Edits to a nanobody against a response regulator

The target is a two-component system response regulator from Verrucomicrobiota.

Target sequence: MKQRLLIVDDEPQIRELLGMFLEQKGFEIYRAGTAQECLDRVKASHPDLVVLDINLAGEDGLEVLVQIKELRPITKVVMLTGMGFLEDLLKEALNKGADGYVSKVLPMDELLAAIRRILPAA

Starting nanobody, numbered sequentially along the chain: EVQLVESGGGLVQPGGSLRLSCVGSGRLDSNYYLGWYRQAPGQEPEFLARIWRSGSLYYADSVKGRFTISRDLAKSTVYLQMDYLKPEDTAVYYCNAINLRAEINAWGQGTQVTVSS

Structure prediction before any mutation:
């Protein structure tokens, strides 16, 4: 059974690129472009893991993380971030329930490695 | 854009206490993650404490139990209460305000804390 990933990013090109990449690696892919779509999809589809952009179209992705964990504590969350200056805040996010974080500027294999580390082996 | 001004630094003996204040020129409302860092000469900046938007607190291990961060949003102010100060706490202390929605990452100019007998 394919593990189910929800890709949450407001930029359609990034959302599609990541989705296609991870789908080719054997995951079932769901997509959301807003905080509300993300929460609705978590309720409806029960993804195993959410890849969550920290800055989601002027929304605060860390607030969405907290809401996901309140809604479904078992759902894993990996934060996706633009770069470096937020590293301490992202480490704090681990203490608030995030299961990992990955920079957007790194190769997509880094995201894949993080996902595989967090989800039970398939 | 917000400008931050720290105050309350000074000279204190080991074992003493200080309270730092940081006032924002703009409104520091509940959209901000508010924190404190310090930097000693020749060292990398060190994270100390942060208040998340929800009011949740996070402390670096080096200061947990000795330092307390708090905020007064009505006064656009964040505080750092520092107890049981040690010579190794000697540094310039900076407050930091992050608003992810507005893409703001603001820093103050710093206030000197010197712990010496």
């Amino acid at each position: 059974m394919k593990q189910r990933l929800l890709i949450v990013d407001d930029e359609p090109q990034i959302r599609e690129l990541l989705g296609m990449f991870l789908e080719q690696k054997g995951f079932e892919i769901y997509r959301a472009g807003t905080a509300q779509e993300c929460l609705d999809r978590v309720k409806a589809s029960h993804p195993d893991l959410v890849v969550l952009d920290i800055n989601l179209a002027g929304e605060d992705g860390l607030e969405v993380l907290v809401q996901i964990k309140e809604l479904r504590p078992i759902t894993k969350v990996v934060m996706l971030t633009g770069m470096g200056f937020l590293e301490d805040l992202l480490k704090e996010a681990l203490n608030k329930g995030a299961d990992g974080y990955v920079s957007k500027v790194l190769p997509m294999d880094e995201l894949l490695a993080a996902i595989r580390r967090i989800l039970p082996a398939a | 854009e917000v400008q931050l001004v720290e105050s309350g630094g000074g000279l204190v003996q080991p074992g003493g206490s200080l309270r730092l204040s940081c006032v924002g020129s703009g409104r520091l409302d509940s959209n901000y993650y508010l924190g404190w860092y310090r930097q000693a000469p020749g060292q990398e900046p060190e994270f100390l404490a942060r208040i998340w938007r929800s009011g949740s607190l996070y402390y670096a291990d080096s200061v947990k139990g000795r330092f307390t961060i708090s905020r007064d949003l009505a006064k656009s102010t964040v505080y750092l209460q520092m107890d049981y100060l040690k010579p190794e706490d000697t540094a310039v202390y900076y407050c930091n305000a992050i608003n992810l929605r507005a893409e703001i990452n603001a820093w103050g100019q710093g206030t000197q804390v010197t712990v010496s007998s």

All structures and outcomes here come from computation rather than experiment.

1. Q: The starting nanobody is the first template. What does phenylalanine in place of Tyr33, in CDR1, do to it? A: Computed binding goes down. Tyr33 hydrogen-bonds to target Asp60 and rests against Asp60, Leu62 and Leu89. Phenylalanine lacks the hydroxyl needed for that bond, a plausible cause, though the variant's pose is uncertain. The template stays.

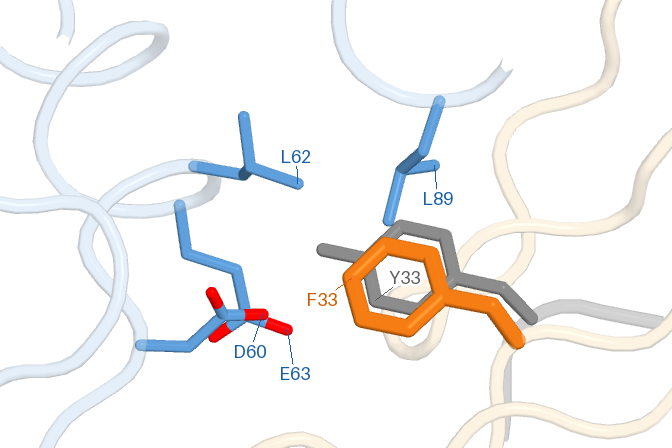
Phenylalanine in place of Tyr33, with the old side chain gray, the new one orange and target Asp60, Leu62, Glu63 and Leu89 blue. Throughout, dashed lines are the polar contacts of just the one model drawn; the text counts only contacts that most of the models share.

2. Q: How does arginine in place of Tyr58, in CDR2, fare? A: It ranks far lower and is dropped. Tyr58 lies against target Glu92 and Asn95 and hydrogen-bonds to the latter. The variant has no reliable pose, but the result suggests that a positive charge near Glu92 cannot stand in for the ring's packing.

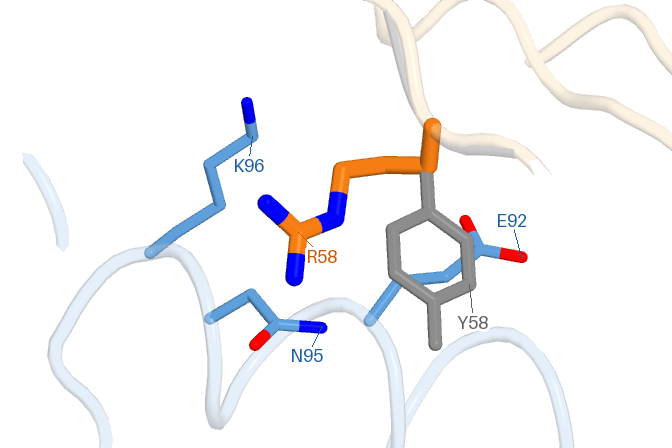
Arginine in place of Tyr58, overlaid on the template's pose, with target Glu92, Asn95 and Lys96.

3. Q: What follows from isoleucine in place of Leu100, in CDR3? A: The edit is expected to help, and it enters the template. Both side chains touch target Ile54, Asp60, Leu62 and Leu89. Isoleucine gives up Leu86 but reaches Asn55, to which its backbone also hydrogen-bonds. Branching closer to the backbone may settle the loop against Asn55 while preserving the hydrophobic fit.

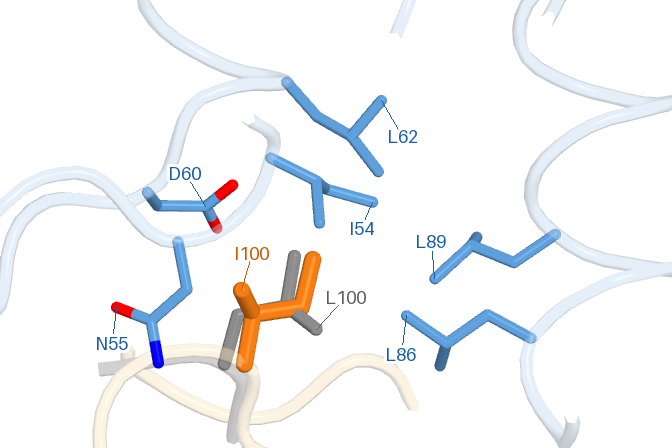
Isoleucine in place of Leu100, with target Ile54, Asn55, Asp60, Leu62, Leu86 and Leu89.

4. Q: What about alanine in place of Arg50 in CDR2, together with aspartate in place of Glu103 in CDR3? A: Computed binding falls sharply, and neither edit is kept. Arg50 forms a salt bridge with target Glu92, while Glu103 hydrogen-bonds to target Asn55 and touches Met83. Alanine cannot make the bridge, and the shorter aspartate may not reach Asn55. The pose is unresolved, and either edit could be responsible.

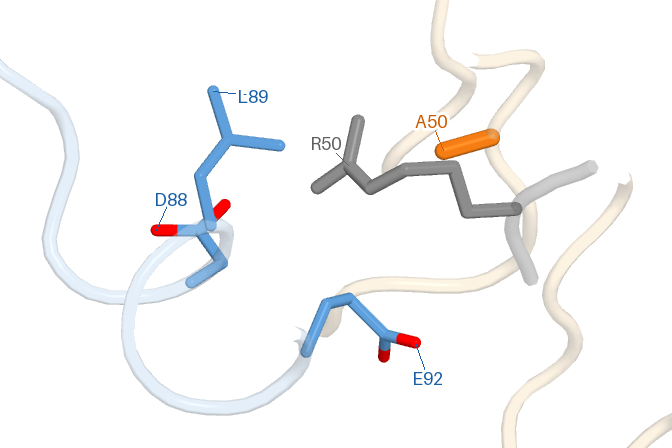
Alanine in place of Arg50, with target Asp88, Leu89 and Glu92.

5. Q: Suppose the nanobody has tyrosine in place of Arg50 and, in CDR3, methionine in place of Asn105. What happens? A: It is much less likely to bind, by the model, so the template stands. Tyrosine has no charge to pair with target Glu92, and methionine alters a side chain that sits against target Phe85. Losing the salt bridge may matter, but no dependable pose emerges and the two effects cannot be separated.

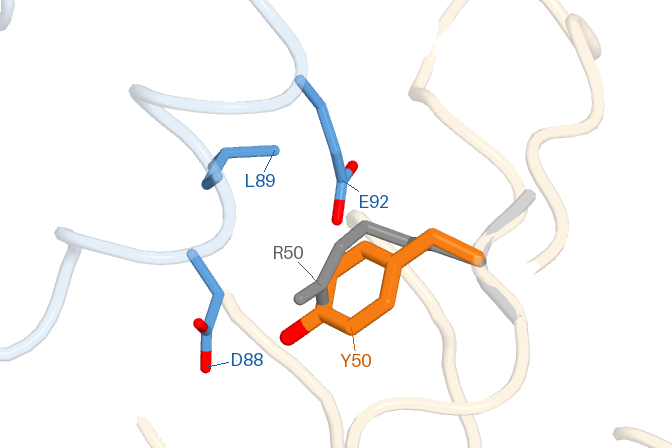
Tyrosine in place of Arg50, overlaid on the template's pose, with target Asp88, Leu89 and Glu92.

6. Q: What is the effect of asparagine in place of Trp52, in CDR2? A: It is expected to reduce affinity greatly and is discarded. Trp52 spans target Leu62, Leu89, Glu92, Ala93 and Lys96, and hydrogen-bonds to Glu92. A small amide probably cannot cover this partly hydrophobic surface as the broad indole does, although the variant cannot be placed with confidence.

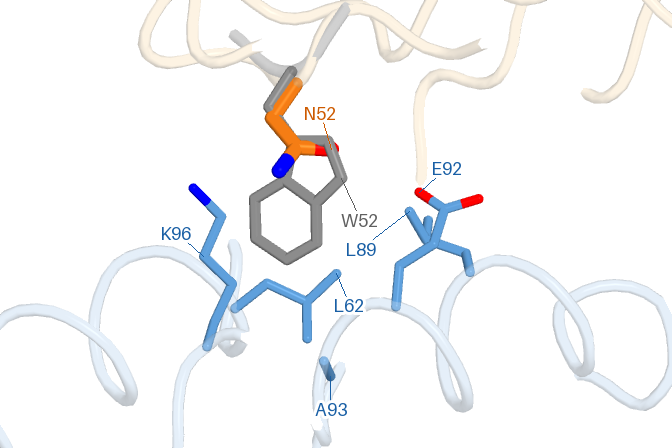
Asparagine in place of Trp52, overlaid on the template's pose, with target Leu62, Leu89, Glu92, Ala93 and Lys96.

7. Q: Where does tyrosine in place of Arg53, in CDR2, rank? A: Far below the template, which keeps its arginine. Arg53 touches target Asp60 and Glu63 and forms a salt bridge with Asp60. The new contacts are uncertain, but a neutral ring presumably suits this acidic patch less well than a flexible, positive side chain.

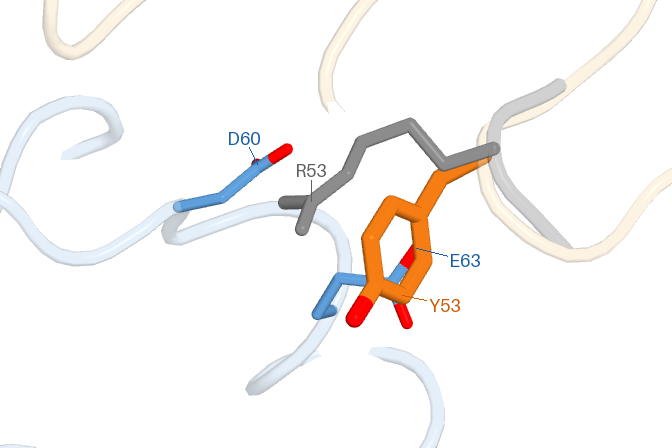
Tyrosine in place of Arg53, overlaid on the template's pose, with target Asp60 and Glu63.

8. Q: What comes of phenylalanine in place of Tyr58 in CDR2, with glutamine in place of Ile104 in CDR3? A: Computed binding goes up, and both edits are carried forward. Phe58 loses the hydrogen bond to target Asn95 but still lies against Glu92 and Asn95, and now meets Lys96. Binder Ile104 only grazes target Phe85, and Gln104 makes no lasting contact. The gain could reflect better ring packing, a polar residue suiting a position at the edge of the interface, or both.

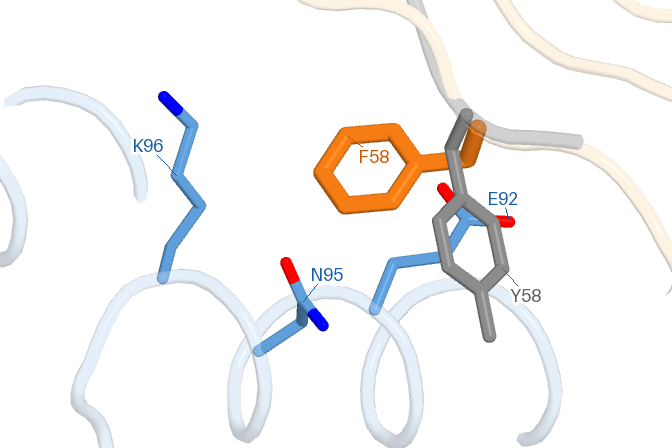
Phenylalanine in place of Tyr58, with target Glu92, Asn95 and Lys96.

9. Q: On this updated template, what does phenylalanine in place of Tyr33 do? A: It is again expected to hurt, so tyrosine remains. This time the ring is modelled against target Asp60, Leu62 and Leu89, just as tyrosine's is, but without the hydrogen bond to Asp60. With the packing preserved, the missing hydroxyl is the likely cause.

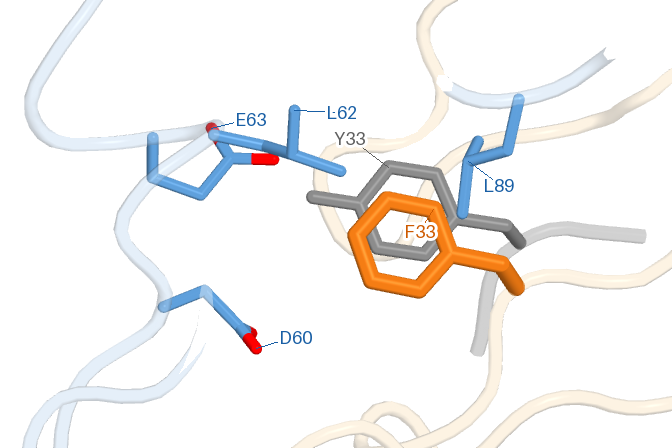
Phenylalanine in place of Tyr33, with target Asp60, Leu62, Glu63 and Leu89.

10. Q: How does the nanobody respond to aspartate in place of Tyr33? A: Computed binding drops steeply, and the edit is set aside. No trustworthy pose is available. Aspartate removes the ring that covers target Leu62 and Leu89 and would bring a negative charge near Asp60, so lost packing and repulsion may both contribute.

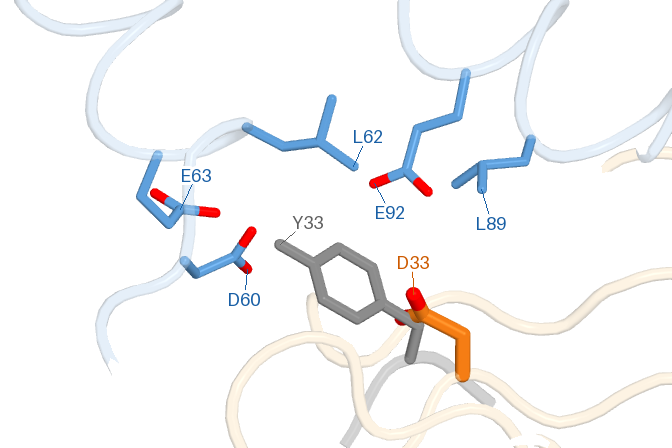
Aspartate in place of Tyr33, with target Asp60, Leu62, Glu63, Leu89 and Glu92.

11. Q: What if CDR2 carries serine in place of Trp52 and arginine in place of Ser54? A: The pair ranks far lower and is not adopted. Ser54 only brushes target Glu63, whereas Trp52 covers a wide patch that includes target Leu62, Leu89 and Ala93. Given trial 6, losing the indole is the likelier cause, but the pose is unsettled and the arginine's own effect is unknown.

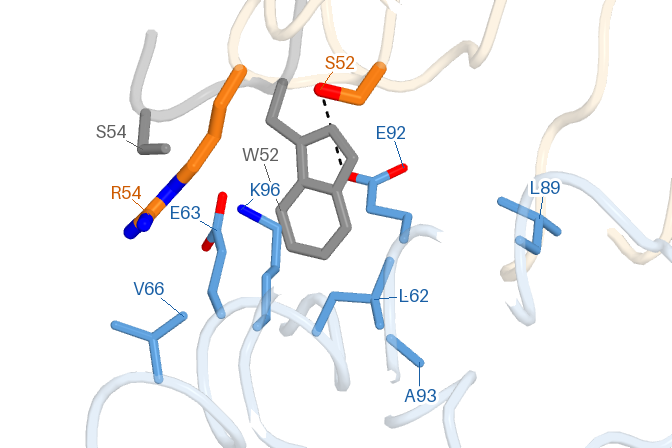
Serine in place of Trp52 and arginine in place of Ser54, with target residues including Leu62, Glu63, Leu89 and Glu92.

12. Q: What does isoleucine in place of Arg101, in CDR3, bring? A: It is expected to enhance affinity and joins the template. Arg101 hydrogen-bonds to the backbone of target Gly58 and lies along Gly58, Glu59 and Asp60. Isoleucine keeps that packing and trades the bond for one between its own backbone and target Asn55. Elsewhere, binder Phe58 loses touch with target Asn95. Despite the acidic neighbors, loop shape seems to matter more here than positive charge.

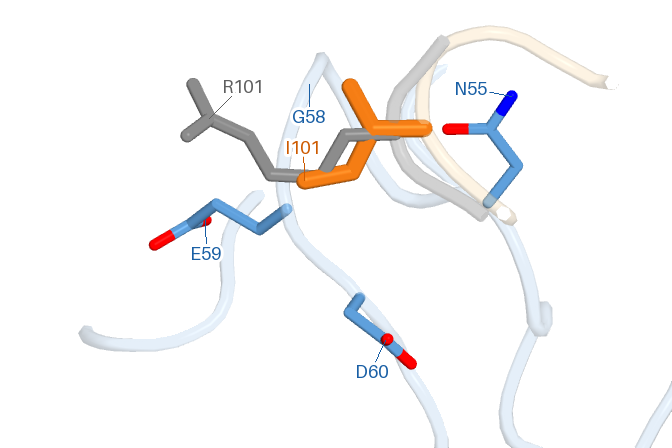
Isoleucine in place of Arg101, with target Asn55, Gly58, Glu59 and Asp60.

13. Q: How does the binder do with asparagine in place of Arg50? A: By the model, it is far less likely to bind, and arginine stays. Asparagine still touches target Glu92, but a hydrogen bond replaces the salt bridge. Binder Phe47 gains contact with target Asp88, while binder Ile100 loses target Leu89. This single edit suggests that the charge or reach of Arg50 helps seat the wider interface.

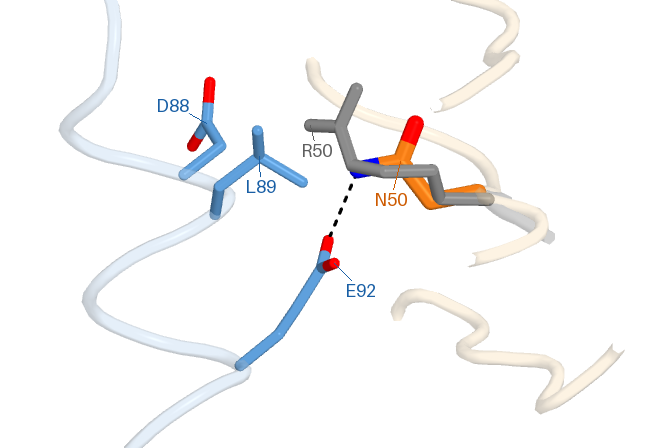
Asparagine in place of Arg50, with target Asp88, Leu89 and Glu92.

14. Q: What results from glutamine in place of Ser56 in CDR2, plus leucine in place of Ile101 in CDR3? A: The variant ranks lower, leaving the template unchanged. Gln56 touches target Lys96 but lacks serine's hydrogen bond to it. Leu101 still lies along target Gly58, Glu59 and Asp60 but loses the backbone bond to Asn55. Either missing bond could account for the decline.

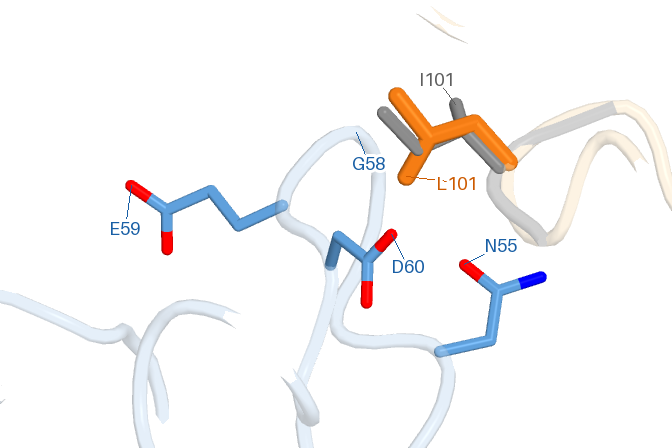
Leucine in place of Ile101, with target Asn55, Gly58, Glu59 and Asp60.

15. Q: What happens with asparagine in place of Tyr33 in CDR1? A: The edit is expected to hurt badly and is rejected. Its contacts cannot be assigned reliably, but the short amide probably cannot both reach target Asp60 and cover Leu62 and Leu89. Since asparagine is neutral, repulsion alone is unlikely to explain the aspartate result in trial 10.

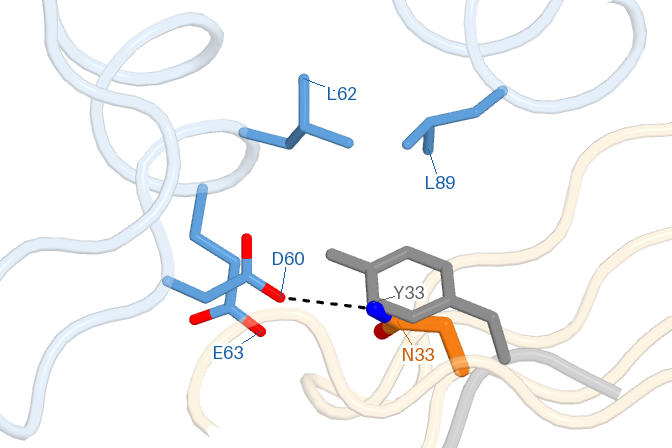
Asparagine in place of Tyr33, with target Asp60, Leu62, Glu63 and Leu89.

16. Q: How do glutamine in place of Phe58 in CDR2 and histidine in place of Ile98 in CDR3 fare together? A: Computed binding goes down a long way, and both are dropped. Phe58 rests on target Glu92 and Lys96, and Ile98 on target Phe85, Leu86 and Leu89. Each edit makes a nonpolar contact more polar, which may weaken packing, but the pose is unclear and neither can be singled out.

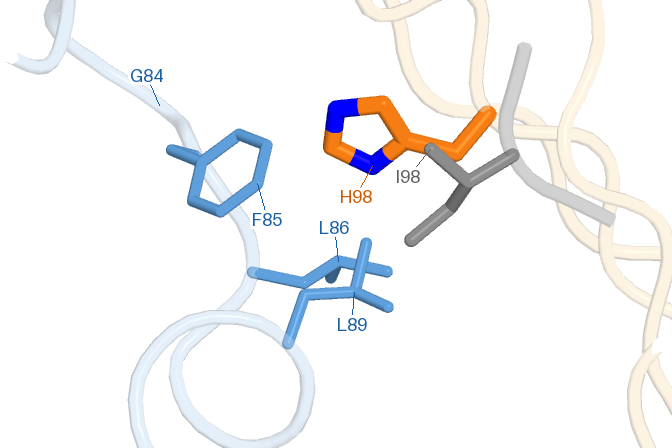
Histidine in place of Ile98, with target Gly84, Phe85, Leu86 and Leu89.

The best design has phenylalanine in place of Tyr58, isoleucine in place of both Leu100 and Arg101, and glutamine in place of Ile104. It ranks far higher than the start, and its interface is predicted with confidence.

Final sequence: EVQLVESGGGLVQPGGSLRLSCVGSGRLDSNYYLGWYRQAPGQEPEFLARIWRSGSLFYADSVKGRFTISRDLAKSTVYLQMDYLKPEDTAVYYCNAINIIAEQNAWGQGTQVTVSS

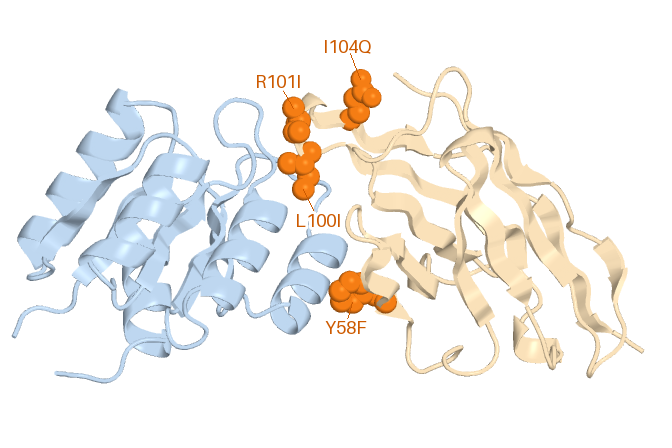
The whole final complex, with the target pale blue, the binder pale orange and side chains that differ from the start as orange spheres.

Against this target, the predictions favor large aromatics over target Leu62 and Leu89: tryptophan at binder position 52, and tyrosine at 33, whose hydroxyl reaches target Asp60. They also favor arginines at binder positions 50 and 53, paired with target Glu92 and Asp60 respectively. In CDR3, isoleucine is preferred at 100 and 101, where the backbone hydrogen-bonds to target Asn55. An aromatic ring appears to suit binder position 58. Support is weaker for hydrophobic Ile98, for Ser56 and Glu103 as hydrogen-bond partners, and for Gln104 and Asn105, since these binder positions change only in paired edits.

The predictions argue against small polar residues at binder positions 33 and 52, neutral replacements at 50 and 53, and arginine at 58. They favor positive charge where it forms a salt bridge, while nearness to an acidic target residue is not enough.